Worked variants of a minibinder against a DUF4232 domain-containing protein

The target is a DUF4232 domain-containing protein from Arenivirga flava.

Target sequence: MLPTAAAATMLALALAGCSGAAAPQPTASSSPPPASTSPTASPTPSPSATSQGEPPRCLASDLSGTAVTDEGGGAAGSFGLRLVLVNEGAASCSLQGWPGVSFVGGGDGTQLGEPATQDRSGRYGDATVVLEPGGSAYAPLMVEQALNYSNADCQSRDADGFRVYPPGDEGSLFIETDDLIACTTGVELLEVGPMQAG

Starting binder, the first parent sequence: MIEELERLYYYYRRRYEYYKERYYALNDAAPPEYQKMGFFAREEYYLRNGRHSYPGQSSEDRRLLIEKRRAKRIYRRAGREIRRLEAAA

Predicted complex (target, then binder):
Amino acid sequence: MLPTAAAATMLALALAGCSGAAAPQPTASSSPPPASTSPTASPTPSPSATSQGEPPRCLASDLSGTAVTDEGGGAAGSFGLRLVLVNEGAASCSLQGWPGVSFVGGGDGTQLGEPATQDRSGRYGDATVVLEPGGSAYAPLMVEQALNYSNADCQSRDADGFRVYPPGDEGSLFIETDDLIACTTGVELLEVGPMQAG
Amino acid sequence: MIEELERLYYYYRRRYEYYKERYYALNDAAPPEYQKMGFFAREEYYLRNGRHSYPGQSSEDRRLLIEKRRAKRIYRRAGREIRRLEAAA
């Protein structure tokens, strides 16, 4: 048996790379849109609660999301992502504070393990970010490697991506992300910062 | 063509399930003592013993991880492209 250093082969498919993958997630096929297609929550709270002069809060139904590597966002045994949200709606909206973030998997949007804790250290400012149509913001996300833990503690499984609740919204969106492994137990792997201008 | 993408999607989805099942089955087969080892304990075990004799650090585990990830990336990308094309139609 030859021990071969596994260089993770990144991309092998010749098809349209990242540009073709920007399509939002309306189908529920094996892209498990753990996000419901619509954030139509049963009680519809008034979306405006911001100070006067700001647009209303962004709703998940008006946002699209991607996860991109954040080279400076991790520590030993973790890695950083930016959860980038783009305003696909026709009107300006605002984001302020920490989104809700959870791993999902199983091909059906099943939540895996604990949601993200909030980074309240103050290293990220928490000012309101206004998104004009087409504008973007991001949340920094630190992801601890599930394989740092024993199998007994983590009970690891593949994740498909993240379910993301914009700050103050009961609706969510799904951000598909490759190569994720989550703990299905009470181990906390995720720490999210507040929305940042983008 | 969507039909070609669908064939690619289902082929690699089946390959992903195959590799995934085997990858995680190696963890389940590990002796209980090894199952309790975290990352650093497993690395120390390797350094002390010169090779990993138990599941989780063999070249087979590493190969299964690589193949699992490759297959998933391929079928998920095919799925995204199918959805993009259907939404544009």

Every structure and every binding outcome described here is computed, not measured.

The first variant carries two edits, Y to Q at position 16 and E to Q at position 60. Binder Y16, in helix 1, hydrogen-bonds to target D158. Binder E60, in helix 4, has no steady contact with the target. Is this variant predicted to be worse at binding the target than the parent sequence?

Result: Yes, it is predicted to be far worse, and the parent sequence stays. The model finds no reliable pose, so no new contacts can be read. One inference is that Q, which is polar but lacks the aromatic ring, cannot replace Y beside D158, though the E60 edit may share the blame.

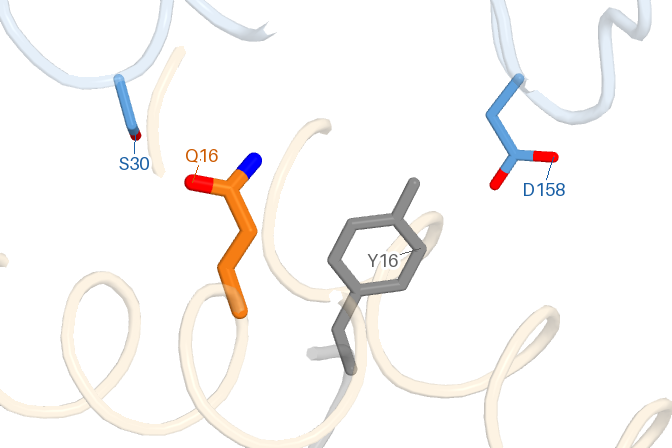
Close-up of Y to Q at position 16, with the old side chain gray, the new one orange and target residues S30 and D158 blue. Throughout, dashed lines are the polar contacts of just the one model drawn; the text goes by what most predictions agree on, which may be fewer bonds.

The next variant combines G to L at position 38 with E to N at position 81. Binder G38 sits in the loop before helix 3 and just grazes target N148, Y149 and S150. Binder E81, in helix 4, has no steady target contact. Are these edits predicted to push the affinity of the binder up or down?

Result: Down, by a large predicted margin; the parent sequence is kept. The binding pose is no longer predicted with any confidence. L is much bulkier than G, and the likely difficulty is fitting it so close to the target, but the two edits are not separated.

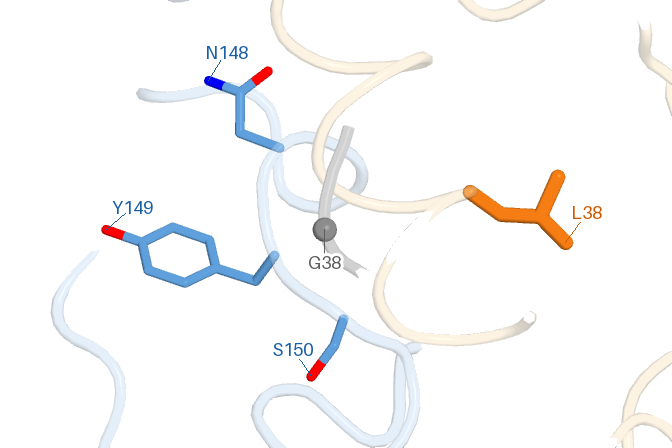
Close-up of G to L at position 38, with target residues N148, Y149 and S150.

Now take Q to N at position 35 together with R to Y at position 76. Binder Q35, in helix 2, pairs through its backbone with the backbone of target N151 and A152. Binder R76, in helix 4, lies against target D160 and E176 and forms a salt bridge with E176. Is this variant predicted to improve or worsen binding to the target?

Result: It worsens predicted binding greatly, and the parent sequence is unchanged. No trustworthy pose emerges. Y carries no positive charge to answer the acidic D160 and E176, which probably matters; what the Q35 edit contributes is unclear.

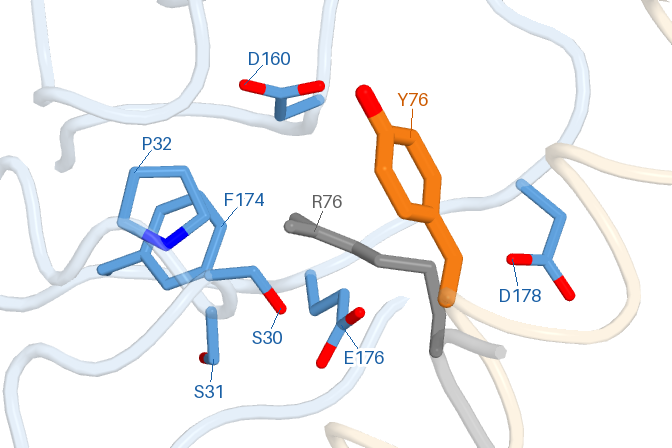
Close-up of R to Y at position 76, with target residues S30, S31, P32, D160, F174, E176 and D178.

Here the edits are K to R at position 68 and E to K at position 86, both in helix 4. Binder K68 packs against target D158 and forms a salt bridge with it. Binder E86 has no steady target contact. Assuming this variant were built, would it be expected to beat the parent sequence at binding the target?

Result: Probably not; it is predicted to fall far short, and the parent sequence stands. The model cannot place the binder with confidence. R keeps the positive charge of K, so loss of charge at position 68 is no explanation, and the contacts offer no other.

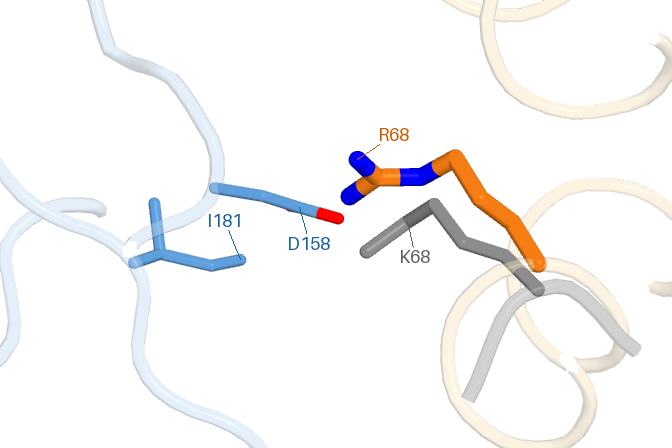
Close-up of K to R at position 68, with target residues D158 and I181.

Two helix 1 edits come next: R to M at position 13 and N to E at position 27. Binder R13 has slight contact with target S30, and binder N27 has slight contact with target N151. If both went into the binder, would the complex with the target be predicted to be more or less stable?

Result: Much less stable, by prediction, so the parent sequence is retained. Again there is no dependable pose. One edit removes a positive charge and the other adds a negative one; that shift in charge may be unwelcome on an interface with several target acids, but the light starting contacts do not prove it.

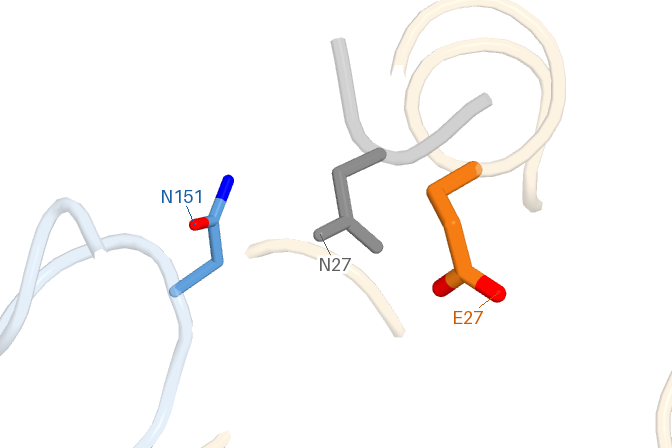
Close-up of N to E at position 27, with target residue N151.

This variant has L to R at position 5, in helix 1, and S to Q at position 59, in helix 4. Neither binder residue has a steady contact with the target. Is the variant predicted to be worse at binding than the parent sequence?

Result: Yes, predicted to be far worse, and the parent sequence remains. The pose is lost from the prediction. With no target contact at either site, the interface does not explain this; perhaps a charged R in place of greasy L disturbs the binder itself.

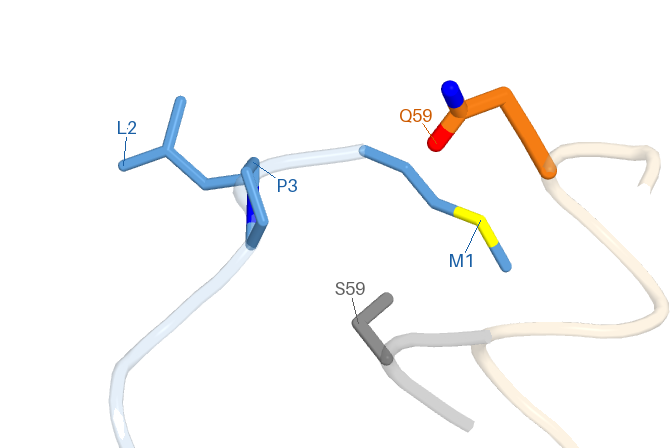
Close-up of S to Q at position 59, with target residues M1, L2 and P3.

Consider F to E at position 39 with I to Y at position 74. Binder F39, in helix 3, packs against target N148 and also forms a backbone-to-backbone hydrogen bond with it. Binder I74, in helix 4, has no steady target contact. Do these edits push the predicted affinity up or down?

Result: Down, a plain predicted loss, and the parent sequence stays. The pose shifts. E39 has only faint contact with target L147 and N148, while Y74 still has no steady contact. Binder R76 gains a hydrogen bond to the backbone of D160, evidently not enough to compensate. The likely cost is swapping an aromatic packing surface for a charged side chain.

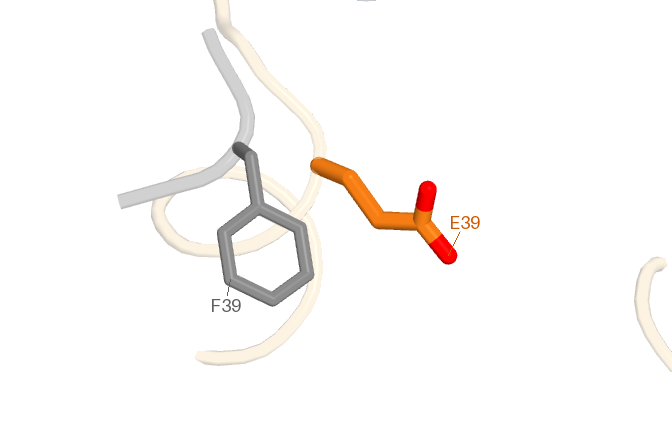
Close-up of F to E at position 39, with the old binder laid onto the new pose and no target residue close enough to be drawn.

The edits now are M to W at position 37 and R to K at position 73. Binder M37, in the loop before helix 3, lightly touches target S150. Binder R73, in helix 4, packs on target D178 and forms a salt bridge with D179. Does this variant improve or worsen predicted binding?

Result: It worsens it, by a plain predicted margin; the parent sequence is kept. K73 keeps both of the old contacts, W37 gains a backbone-to-backbone hydrogen bond with S150, and binder R69 gains a salt bridge with D179. But as the pose shifts, R80 no longer packs on target E176 and R83 loses its salt bridge there. Those losses are the likeliest cause.

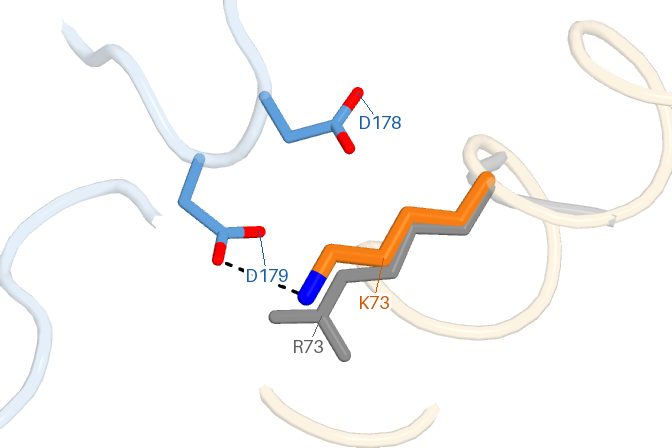
Close-up of R to K at position 73, with the old binder laid onto the new pose and target residues D178 and D179.

Position 35 returns, with Q to T, alongside R to P at position 83. Binder Q35 pairs backbone to backbone with target N151 and A152, and binder R83, near the end of helix 4, forms a salt bridge with target E176. Would this variant, if built, be expected to beat the parent sequence?

Result: Probably not; the prediction puts it far behind, and the parent sequence holds. No pose can be relied on. P has no charge to offer E176 and fits poorly within a helix, a probable reason, though the T edit comes with it.

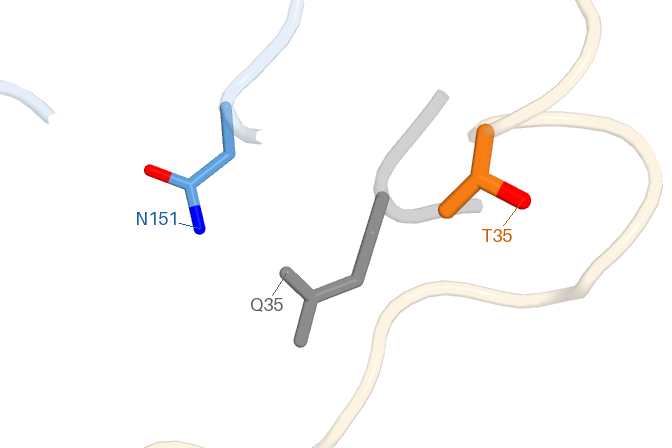
Close-up of Q to T at position 35, with target residue N151.

Next are R to H at position 69 and R to E at position 80, both in helix 4. Binder R69 packs on target D179 and hydrogen-bonds to its backbone. Binder R80 packs on target E176 and forms a salt bridge with it. With both edits, is the complex predicted to be more or less stable?

Result: Much less stable, by prediction, and the parent sequence is unchanged. The model settles on no convincing pose. E at position 80 would set one negative charge against another at E176, a likely source of repulsion; the share due to H69 cannot be told.

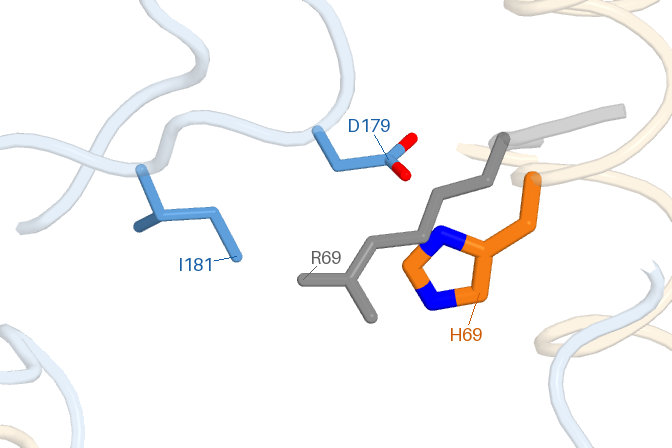
Close-up of R to H at position 69, with target residues D179 and I181.

This pair is L to R at position 8, in helix 1, and R to N at position 73, in helix 4. Binder L8 has no steady target contact; binder R73 packs on target D178 and forms a salt bridge with D179. Is the variant predicted to bind worse than the parent sequence?

Result: Yes, far worse by prediction, so the parent sequence stays. The predicted pose is unreliable. N is neutral and cannot form the salt bridge to D179, which may account for part of the loss; the new charge at position 8 may account for some too.

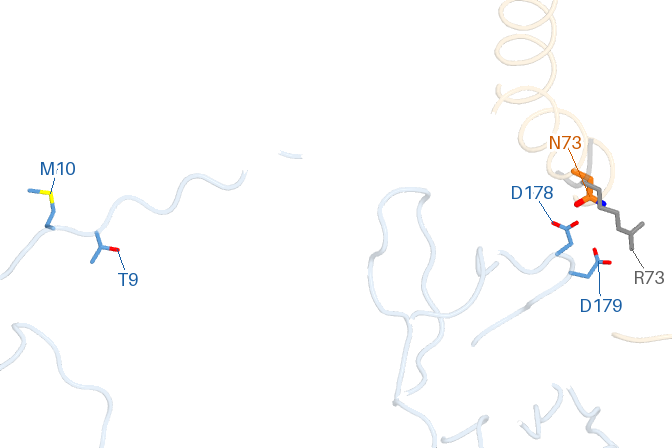
Close-up of R to N at position 73, with target residues T9, M10, D178 and D179.

Position 27 comes up again, now N to Q, with R to V at position 70. Binder N27, in helix 1, has slight contact with target N151. Binder R70, in helix 4, has no steady target contact. Is the predicted affinity pushed up or down?

Result: Up, a plain predicted gain, and both edits are carried into a new parent sequence. Q27 lightly reaches S156 as well as N151, and V70 still makes no steady contact. In the shifted pose, binder R42 gains a hydrogen bond to the backbone of Y149, and R76 a salt bridge with D160. The longer Q probably helps by reaching further, but V70 could also contribute.

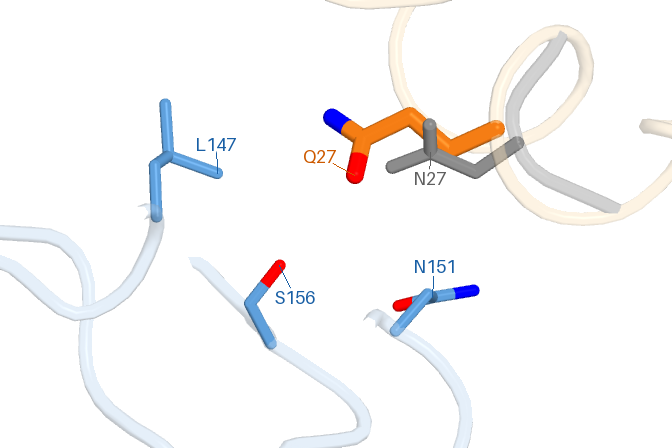
Close-up of N to Q at position 27, with the old binder laid onto the new pose and target residues L147, N151 and S156.

On this new parent sequence, the edits are E to R at position 17, in helix 1, and K to Y at position 68, in helix 4. Binder E17 has no steady target contact; binder K68 packs on target D158 and forms a salt bridge with it. Is predicted binding improved or worsened?

Result: Worsened, by a large predicted margin, and the parent sequence stays. No pose is predicted with confidence. Y cannot supply the charge that K offers D158, a likely loss, yet R at this position also came with a failed prediction, so charge may not be all that matters.

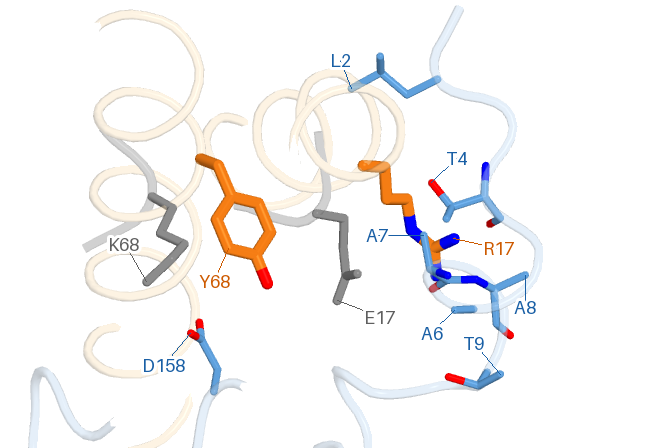
Close-up of E to R at position 17 and K to Y at position 68, with target residues L2, T4, A6, A7, A8, T9 and D158.

Now Y to P at position 24 joins K to R at position 36. Binder Y24, in helix 1, packs on target R157 and D158 and hydrogen-bonds to D158, including its backbone. Binder K36, in helix 2, grazes target S150 and A152. If built, would this variant be expected to beat the parent sequence?

Result: Probably not; it is predicted to fall far short, and the parent sequence is kept. The binder has no credible predicted placement. P lacks the aromatic ring and hydroxyl of Y and tends to break helices, so it is the likelier culprit; K to R keeps the charge.

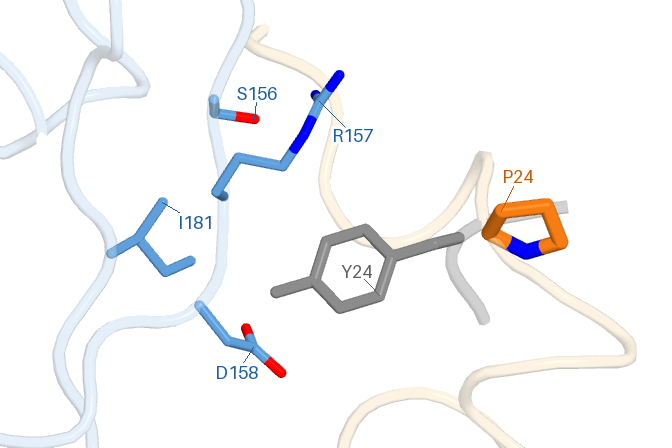
Close-up of Y to P at position 24, with target residues S156, R157, D158 and I181.

The next edits are Y to W at position 54, in a loop, and L to Y at position 65, in helix 4. Binder Y54 has no steady target contact, and binder L65 lightly touches target I181. Is the complex predicted to be more or less stable with both?

Result: More stable, a plain predicted gain, and both edits join the parent sequence. Y65 now packs on I181, W54 still has no steady contact, and after a shift in pose binder R80 gains a salt bridge with D178. The larger aromatic side chain at position 65 probably gives I181 more surface to pack on, though W54 is not ruled out as a contributor.

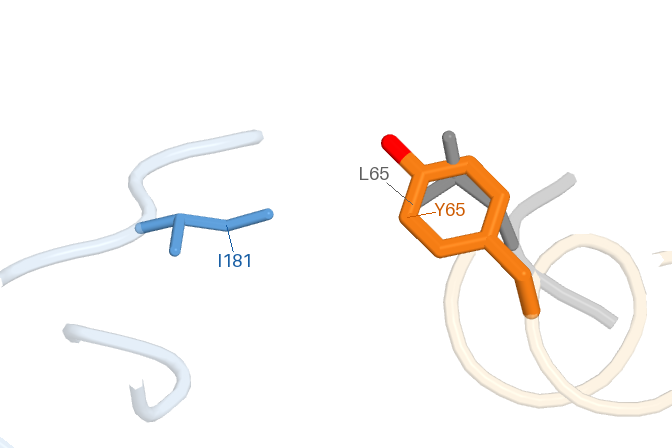
Close-up of L to Y at position 65, with target residue I181.

The last variant takes Q to R at position 27 with R to F at position 62. In the current pose, binder Q27 packs on target N151 and hydrogen-bonds to N151 and S156. Binder R62, in helix 4, has no steady target contact. Is the variant predicted to be worse at binding than the parent sequence?

Result: No, it is predicted to be better, by a plain margin, and both edits are carried forward. R27 still packs on N151 and hydrogen-bonds to S156, now including its backbone, despite sitting near the like charge of target R157. F62 makes no steady contact. The pose shifts: binder F39 and F40 pack on L147, F39 also pairs with it backbone to backbone, and R42 loses its hydrogen bond to the L147 backbone. The added packing is a likely benefit, but neither edit can be credited alone.

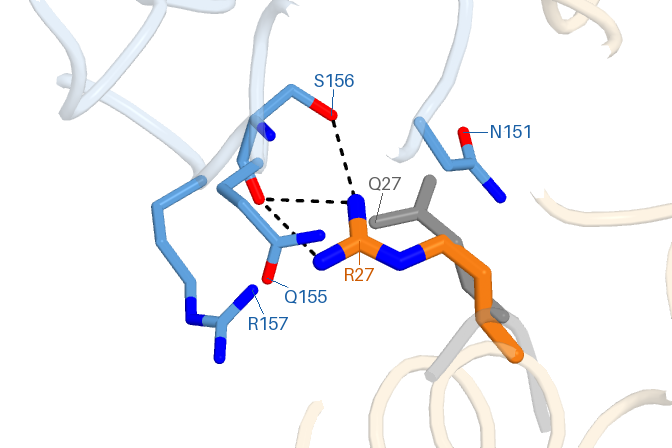
Close-up of Q to R at position 27, with target residues N151, Q155, S156 and R157.

This last variant is the best design overall, predicted to bind far better than the starting binder. It differs from the start by R27, W54, F62, Y65 and V70.

Final binder: MIEELERLYYYYRRRYEYYKERYYALRDAAPPEYQKMGFFAREEYYLRNGRHSWPGQSSEDFRLYIEKRVAKRIYRRAGREIRRLEAAA

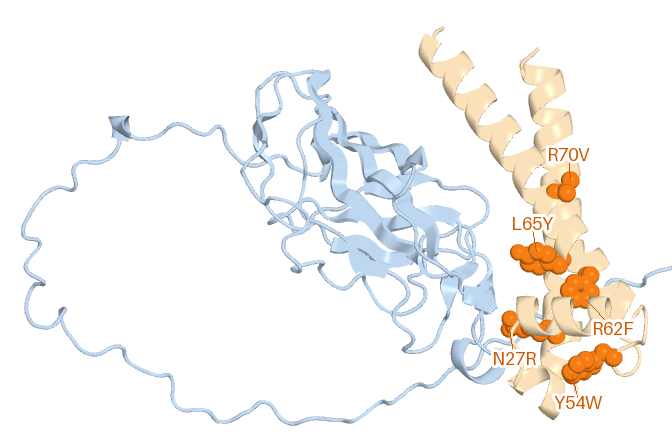
The whole final complex, with the target pale blue, the binder pale orange and the side chains that differ from the start as orange spheres.

What does this target want from a binder? The predictions favor a row of positive side chains along helix 4, facing the target's acids: K68 for D158, R69 and R73 for D179, K72 for D160, R76 for D160 and E176, R80 for E176 and D178, and R83 for E176. Neutral or acidic replacements tried in this row all came with predicted losses, though always beside a second edit. Charge alone is not a guarantee, since K to R at position 68 and R to K at position 73 also sat in losing pairs.

In helix 1, the predictions favor keeping tyrosine at positions 16 and 24, where it meets D158, and a longer polar or positive side chain at position 27, where Q and then R came with gains and E with a loss. Aromatic residues look suited to positions 39 and 65, and F40 packs nearby in the final pose. At position 35, both replacements came in failed pairs, so Q is the cautious choice, even though its predicted contact is through the backbone. It also seems wise to avoid bulk at G38, proline within the helices, and new charge at L5 or L8. The gains that came with W54, F62 and V70 remain unassigned, because none of the three touches the target steadily.